Target, the antitoxin HipB from Aurantimicrobium (possibly a single domain of it): MSKDIVGYETQLAESIRAFRKSRGLSQADLAQKAGLDRKTINRIENGHYSPTMSNFFNISKALDVEPQDLLTPTVCTSS

Starting nanobody, numbered sequentially rather than by an antibody scheme: DVQLVESGGGLVQPGGSLRLSCAASESIAGINVLAWYRQGPGEQRELVAVISLGGRTGYADSVKGRFTISRDNAKNMVYLLMSNLRPEDTAVYYCNRIDSEPWGQGTQVTVSS

Here is the predicted structure of the unmutated complex.
Amino acid sequence: MSKDIVGYETQLAESIRAFRKSRGLSQADLAQKAGLDRKTINRIENGHYSPTMSNFFNISKALDVEPQDLLTPTVCTSS
Amino acid sequence: DVQLVESGGGLVQPGGSLRLSCAASESIAGINVLAWYRQGPGEQRELVAVISLGGRTGYADSVKGRFTISRDNAKNMVYLLMSNLRPEDTAVYYCNRIDSEPWGQGTQVTVSS
Repeated sequence: MSKDIVGYETQLAESIRAFRKSRGLSQADLAQKAGLDRKTINRIENGHYSPTMSNFFNISKALDVEPQDLLTPTVCTSS
Repeated sequence: DVQLVESGGGLVQPGGSLRLSCAASESIAGINVLAWYRQGPGEQRELVAVISLGGRTGYADSVKGRFTISRDNAKNMVYLLMSNLRPEDTAVYYCNRIDSEPWGQGTQVTVSS
């Protein structure tokens, strides 16, 4: 299991991409629905940007999911 | 470390149903998004369905309304109930974490009259 501190941006990027693709949305489509520009969505999905809390909630709403569906705490951590 | 093993595939006639199973070697209660993928002959592997830890689902348009993903965290199982199967659903089906390696052997589903 990967260390969760270092990997949370990757988990978020992957979850957003998974739900976006399952909804049939392009990055531009998601950006429009979330009230963000496409570059911001691209940076988040590539793991290069940690969204603000507002961006995070807007993305979850645009994907019709709850925030915990995109990012989950680790149940078990190994050092 | 989590190993995911697919089963339940087989030969079925168009319009038929199958339930695929995915057994995890350890607890999935700490894994957020789990998914089913499929790869048809000569095709790239494609996402079919996703399910979050809280039960939120998503489906590819080609299967929406016909397939249902579910998970049983207590039994460490993920399922894909496939209904109203069509020949184009013929593929090897894989269960995995999102964008994760390695892939299992998969389970073959063949829909043929």

All structures and outcomes here come from computation, and none from measurement.

## Val50→Tyr

The Val50→Tyr variant is predicted to associate far less readily than the starting design. Val50, in the binder's CDR2, rests against Ala18 and Phe19 on a target helix. With tyrosine there, no reliable bound structure emerges. A plausible reading is that this hydrophobic patch accommodates a compact side chain but has no room for a large ring.

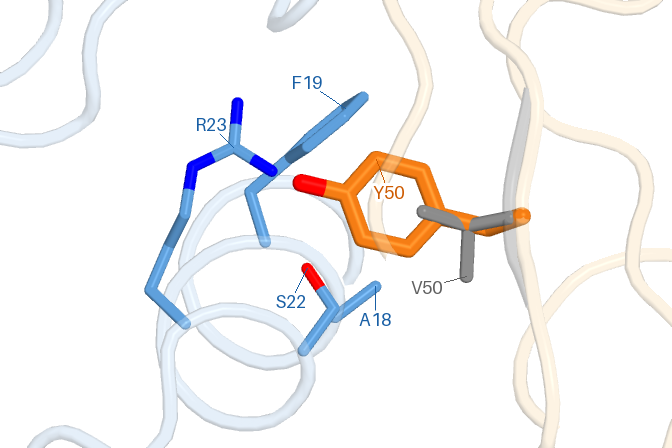
Val50→Tyr laid onto the earlier pose by target Ala18, Phe19 and Ser22, with the old side chain gray, the new one orange and target residues blue. These views use one predicted model apiece and draw its polar contacts as dashes; some don't hold up in repeat predictions, and the text doesn't count them.

## Asn32→Lys/Val33→Leu/Val50→Asp

Asn32→Lys/Val33→Leu/Val50→Asp is likely a major setback. In the binder's CDR1, Asn32 hydrogen-bonds to the backbone of target Asp69 and packs against Thr72, while Val33 only grazes Ser15, Phe19 and Asp69. The variant cannot be placed with confidence. Burying aspartate against Ala18 and Phe19 should be costly, but either of the longer CDR1 side chains could also interfere.

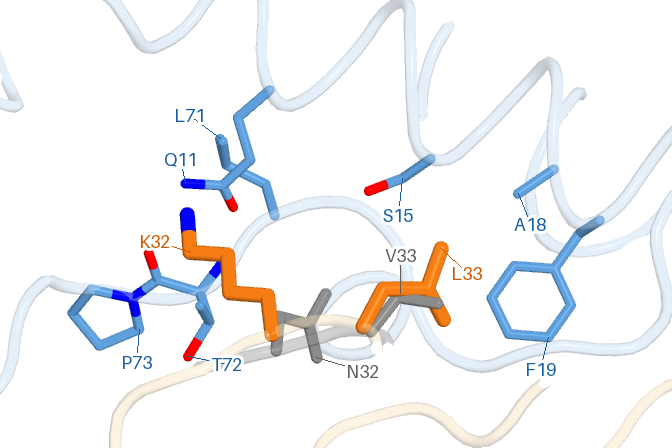
Asn32→Lys and Val33→Leu laid onto the earlier pose near target Ser15, Phe19 and Thr72.

## Ser52→Tyr/Tyr59→Asn/Asp99→Glu

The sequence containing Ser52→Tyr/Tyr59→Asn/Asp99→Glu is predicted to bind much more loosely. Binder Ser52 sits against target Phe19 and hydrogen-bonds to Asp69, Tyr59 brushes Ser22, and Asp99 in CDR3 forms a salt bridge with Arg17. The new binding mode is uncertain. Since glutamate preserves the charge and Tyr59 is peripheral, crowding at position 52 is the leading suspect, though it is not tested alone.

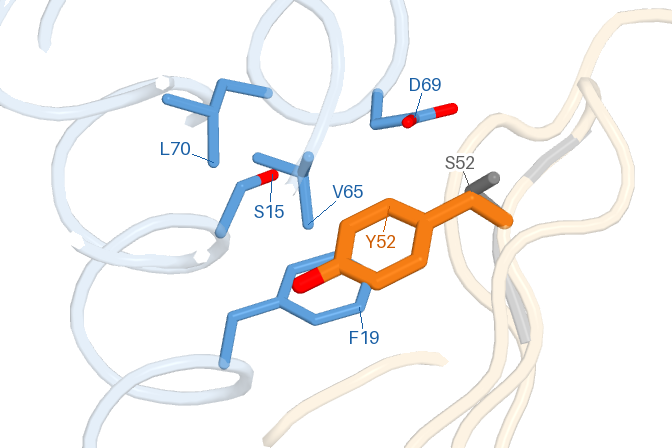
Ser52→Tyr laid onto the earlier pose among target Phe19, Val65 and Asp69.

## Leu53→Val/Gly54→Arg/Tyr59→Leu

For Leu53→Val/Gly54→Arg/Tyr59→Leu, the computed verdict is a greatly improved binder. In CDR2, Leu53 only skimmed target Thr72 and Gly54 had no lasting contact. Now Val53 packs against Pro73 and Arg54 against Gln68. Leu59 remains marginal beside Ser22, which binder Val50 now also contacts.

CDR2 appears to gain a hold on the target's 68–73 stretch, although this variant alone cannot apportion the credit. It becomes the current lead, and all three substitutions carry forward.

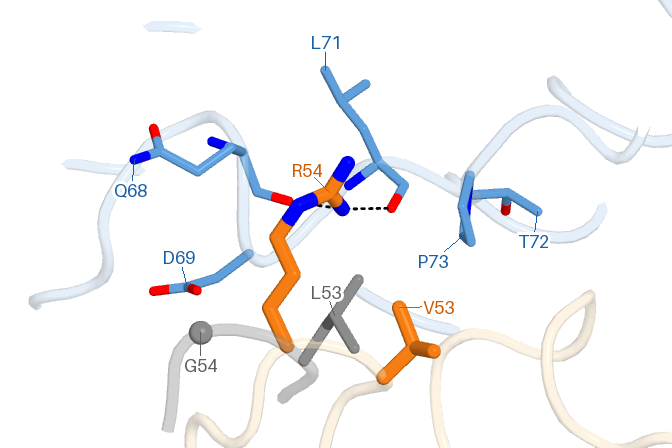
Gly54→Arg and Leu53→Val beside target Gln68, Thr72 and Pro73.

## Arg54→Gly

With Arg54→Gly, the binder is expected to associate far less readily than the current lead. Glycine gives up the packing against target Gln68, and binder Val53 loses Pro73 as well. This reversion isolates Arg54 as an important part of the lead. Its long side chain probably both touches the target and steadies the neighboring loop, whereas glycine adds flexibility.

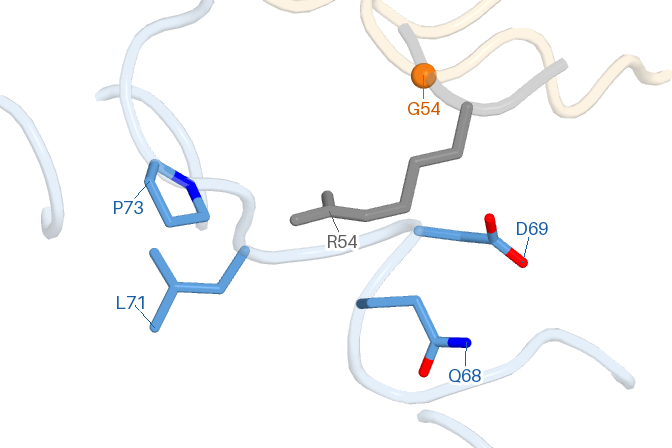
Arg54→Gly near target Gln68, Leu71 and Pro73.

## Gly30→Arg/Ile31→Val/Ser52→Tyr

Gly30→Arg/Ile31→Val/Ser52→Tyr is likely a large step backward. In the lead, the backbone of binder Gly30 hydrogen-bonds to target Gln11, Ile31 lightly touches the same residue, and Ser52 packs against Phe19. No dependable complex is found for the variant. Tyr52 recurs here with different partners, strengthening the suspicion that it is too bulky, though replacing Gly30 could also distort CDR1.

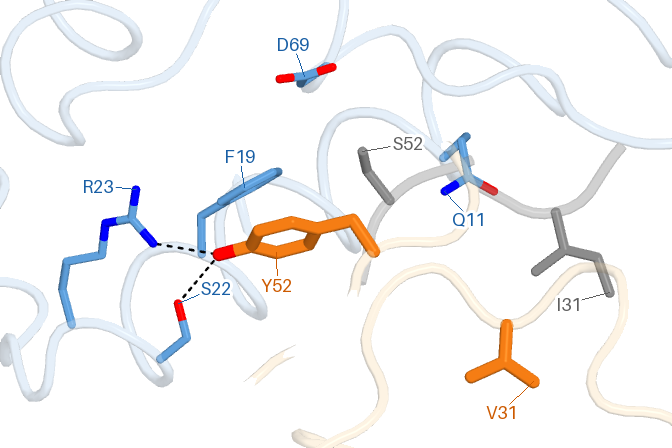
Ser52→Tyr and Ile31→Val with target Gln11, Phe19 and Asp69.

## Val33→Phe/Val53→Asn/Arg54→Gly

The sequence containing Val33→Phe/Val53→Asn/Arg54→Gly is modelled as binding much more loosely. It alters the binder's packing at Val33 (against target Ser15 and Ala18), Val53 (Pro73) and Arg54 (Gln68), and its position on the target is unresolved. Removing Arg54 is already damaging by itself, so we learn little about phenylalanine at 33 or asparagine at 53.

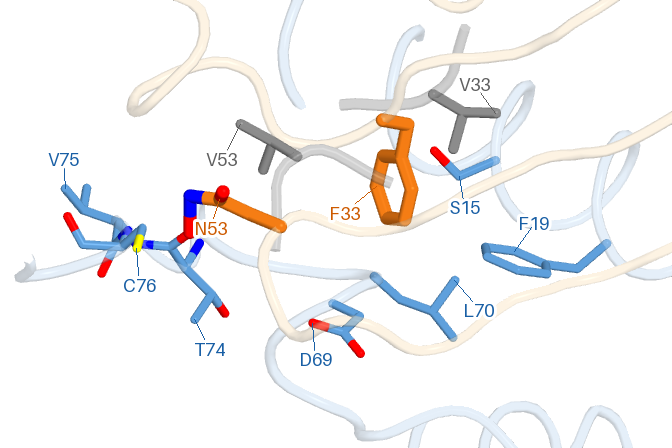
Val33→Phe and Val53→Asn with target Ser15, Phe19 and Val75.

## Ser52→Lys/Arg56→Thr/Ile98→Asp

The predicted verdict on Ser52→Lys/Arg56→Thr/Ile98→Asp is a severely impaired binder. In the lead, Arg56 lies across target Phe19 and Val65 and pairs with Asp69, Ser52 contacts Phe19, and Ile98 contacts Ala18. The variant has no trustworthy placement. Each substitution is a possible cause: lysine may crowd position 52, threonine lacks arginine's reach and charge, and aspartate brings a charge to a nonpolar contact.

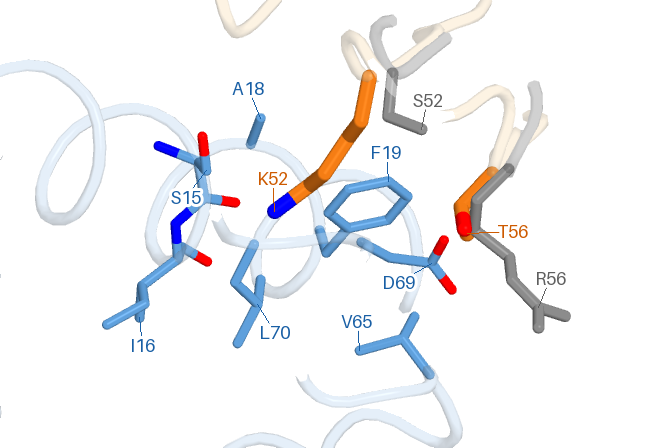
Arg56→Thr and Ser52→Lys laid onto the earlier pose near target Phe19, Val65 and Asp69.

## Gly58→Phe/Leu59→Tyr/Asp99→Tyr

The Gly58→Phe/Leu59→Tyr/Asp99→Tyr variant is computed to associate far less readily than the current lead. Binder Gly58 just reaches target Phe19, Ser22 and Arg23, Leu59 grazes Ser22, and Asp99 bridges to both Arg17 and Lys21. The resulting complex is too uncertain to interpret. Tyrosine cannot replace those salt bridges, and a ring at 58 may not fit, but the effects cannot be separated.

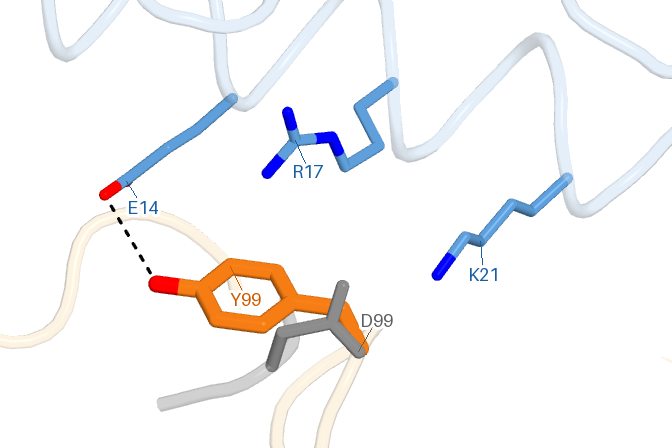
Asp99→Tyr beside target Glu14, Arg17 and Lys21.

## Asp99→Gly

Asp99→Gly is likely a substantial setback. The salt bridges to target Arg17 and Lys21 disappear, Gly99 makes a backbone hydrogen bond to Glu14, and the binder shifts. Its Asn32 and Val33 let go of Ser15, and framework Leu47 loses Lys21.

New contacts appear (binder Asn32 with target Thr72, Leu47 with Ala18, Ser52 with Asp69) but do not compensate. The acid at 99 seems to fix the binder's alignment along the helix.

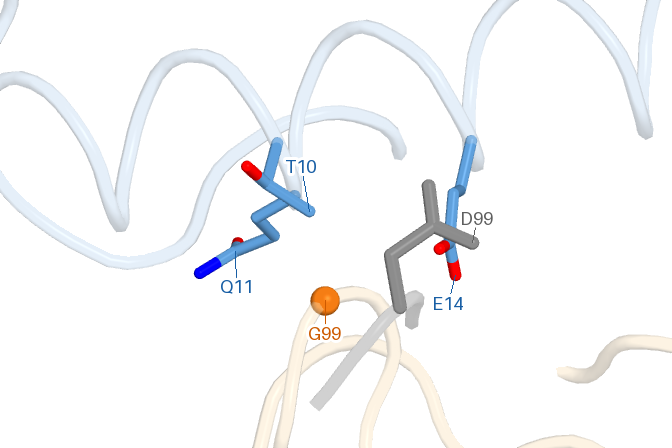
Asp99→Gly near target Gln11 and Glu14, with the old binder laid onto the new pose.

## Ser52→Ala

The sequence containing Ser52→Ala is predicted to bind more tightly. Alanine keeps the packing against target Phe19, and binder Asn32 gains contact with Thr72. The starting design's hydrogen bond from Ser52 to Asp69 is already absent in the lead, so removing the hydroxyl may spare the cost of burying an unpaired polar group. Alanine also stays small, unlike the tyrosine and lysine tried here. This variant becomes the current lead.

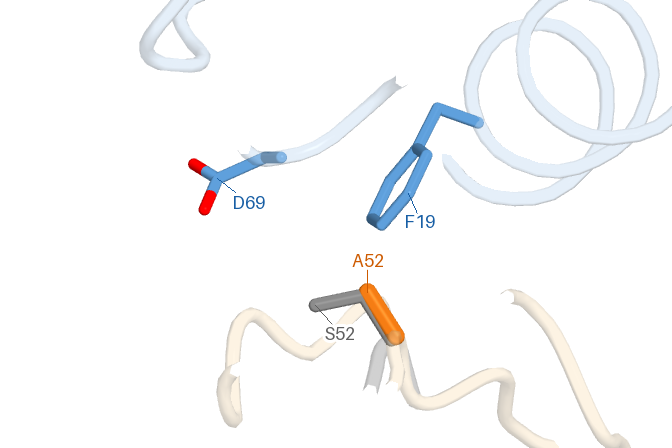
Ser52→Ala next to target Phe19 and Asp69.

## Arg97→His

For Arg97→His, the modelled verdict is an impaired binder. Arg97, in CDR3, forms a salt bridge with target Glu14, whereas histidine makes no persistent contact. Being shorter and mostly uncharged at neutral pH, it probably cannot supply the reach or the charge that this pairing needs.

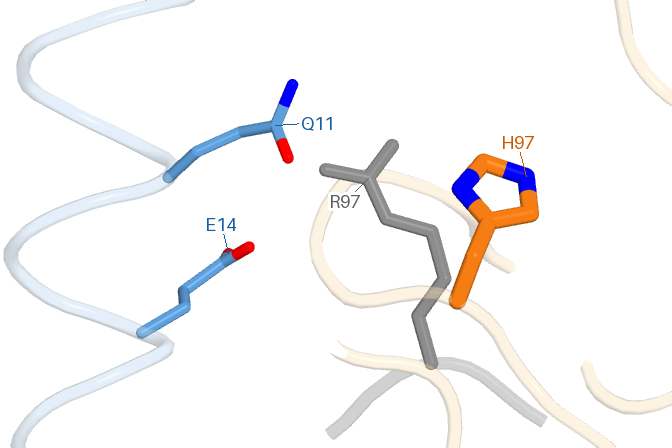
Arg97→His near target Gln11 and Glu14.

## Thr57→Ile

The Thr57→Ile variant is expected to associate about as readily as the current lead. Either side chain only brushes target Phe19 and Arg23. Added hydrophobicity presumably earns little where there is so little surface to bury, and the lead keeps Thr57.

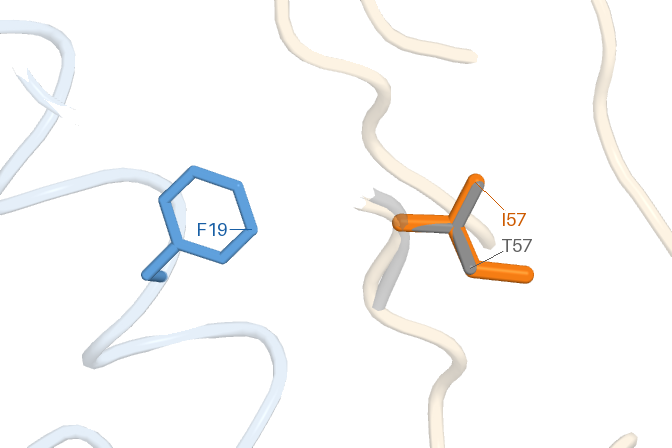
Thr57→Ile near target Phe19.

## Ala52→Ser/Val53→Asn/Arg54→Gly

Ala52→Ser/Val53→Asn/Arg54→Gly is likely a major loss. Ser52 still meets target Phe19, but Asn53 loses Pro73. Gly54 forfeits both the packing on Gln68 and the hydrogen bonds that Arg54 now makes to the backbone of Gln68 and Leu71.

In CDR1, Gly30 and Asn32 lose their backbone hydrogen bonds to target Gln11, though Asn32 now packs against it. The result agrees with the single substitutions at 52 and 54, leaving the effect of Asn53 unknown.

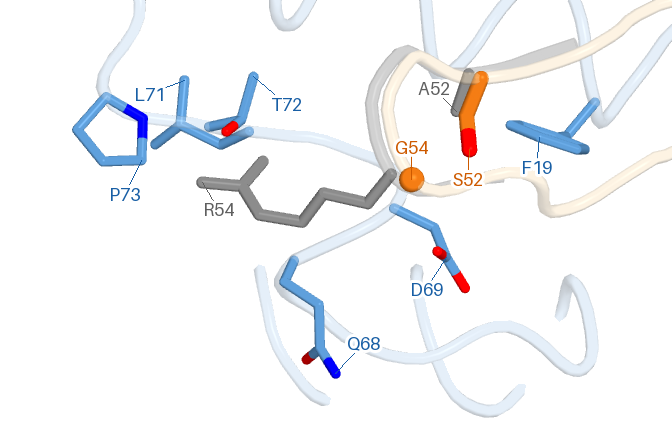
Arg54→Gly and Ala52→Ser with target Phe19, Gln68 and Leu71.

## Arg56→Lys/Arg97→Ser/Ile98→Leu

The sequence containing Arg56→Lys/Arg97→Ser/Ile98→Leu is computed to bind much more loosely. Lys56 retains the packing on target Phe19, Val65 and Asp69, but loses the salt bridge to Asp69 and lies near the similarly charged Arg23. Ser97 hardly reaches Glu14, while Leu98 extends its contacts from Ala18 to Glu14 and Arg17. The wider packing apparently cannot offset the lost charge pairs. Arg97→His suggests that position 97 accounts for part of the decline.

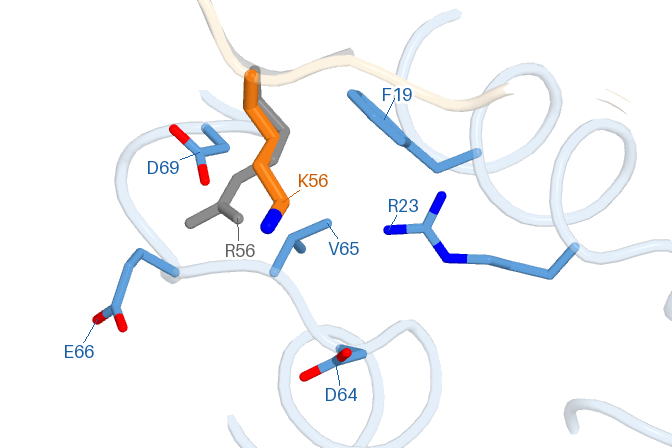
Arg56→Lys among target Phe19, Arg23, Val65 and Asp69.

## Ala29→Phe/Arg56→Lys/Ile98→Ser

The predicted verdict on Ala29→Phe/Arg56→Lys/Ile98→Ser is an improved binder. Ala29 in CDR1 only grazed target Pro73, but Phe29 packs against Val75. Ser98 contacts Glu14 instead of Ala18. Binder Val33 trades Ala18 for Glu14 and Phe19, and Leu47 picks up Ala18.

Lys56 again keeps its packing, lacks the Asp69 salt bridge and sits near Arg23, so those drawbacks are tolerable in this setting. The hydrophobic contact at 29 is a plausible source of the gain, but no substitution is isolated. All three carry forward.

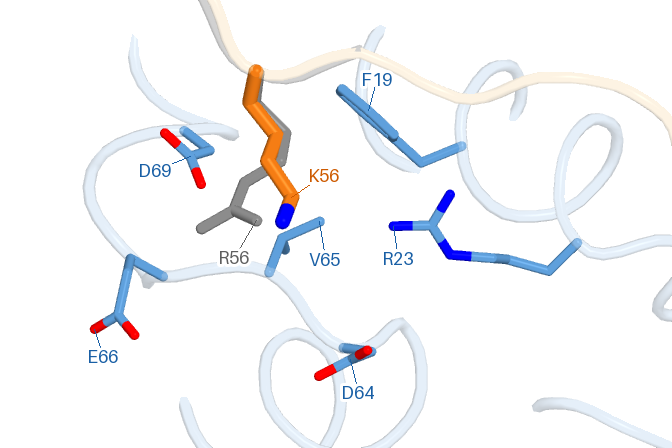
Arg56→Lys with target Phe19, Arg23 and Asp69.

## The resulting design

This last variant is the best overall, with a confidently modelled interface and much stronger predicted binding than the start. It carries Ala29→Phe/Ser52→Ala/Leu53→Val/Gly54→Arg/Arg56→Lys/Tyr59→Leu/Ile98→Ser.

Its sequence: DVQLVESGGGLVQPGGSLRLSCAASESIFGINVLAWYRQGPGEQRELVAVIAVRGKTGLADSVKGRFTISRDNAKNMVYLLMSNLRPEDTAVYYCNRSDSEPWGQGTQVTVSS

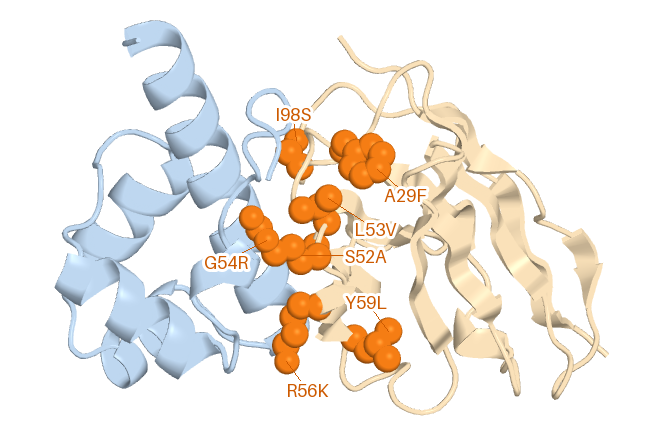
The final complex, with the target pale blue, the binder pale orange and side chains that differ from the start as orange spheres.

## What HipB asks of a binder

The predictions favor compact nonpolar side chains over target Ala18 and Phe19, supplied by binder Val33, Leu47, Val50 and Ala52. Around them, the best-supported anchors are Arg54 against the target's Gln68 and Leu71 backbone, Asp99 against Arg17 and Lys21, and Arg97 against Glu14.

The favored design also keeps Gly30 and Asn32 for hydrogen bonding to the target, and a long side chain at 56 across Phe19, Val65 and Asp69. Hydrophobic residues at 53 and 29 reach target Pro73 and Val75, although their individual value is untested. Position 57 accepts threonine or isoleucine.

The predictions argue against a large ring at 50, probably against bulk at 52 or charge at either position, and against stripping the long or charged side chains from 54, 97 and 99.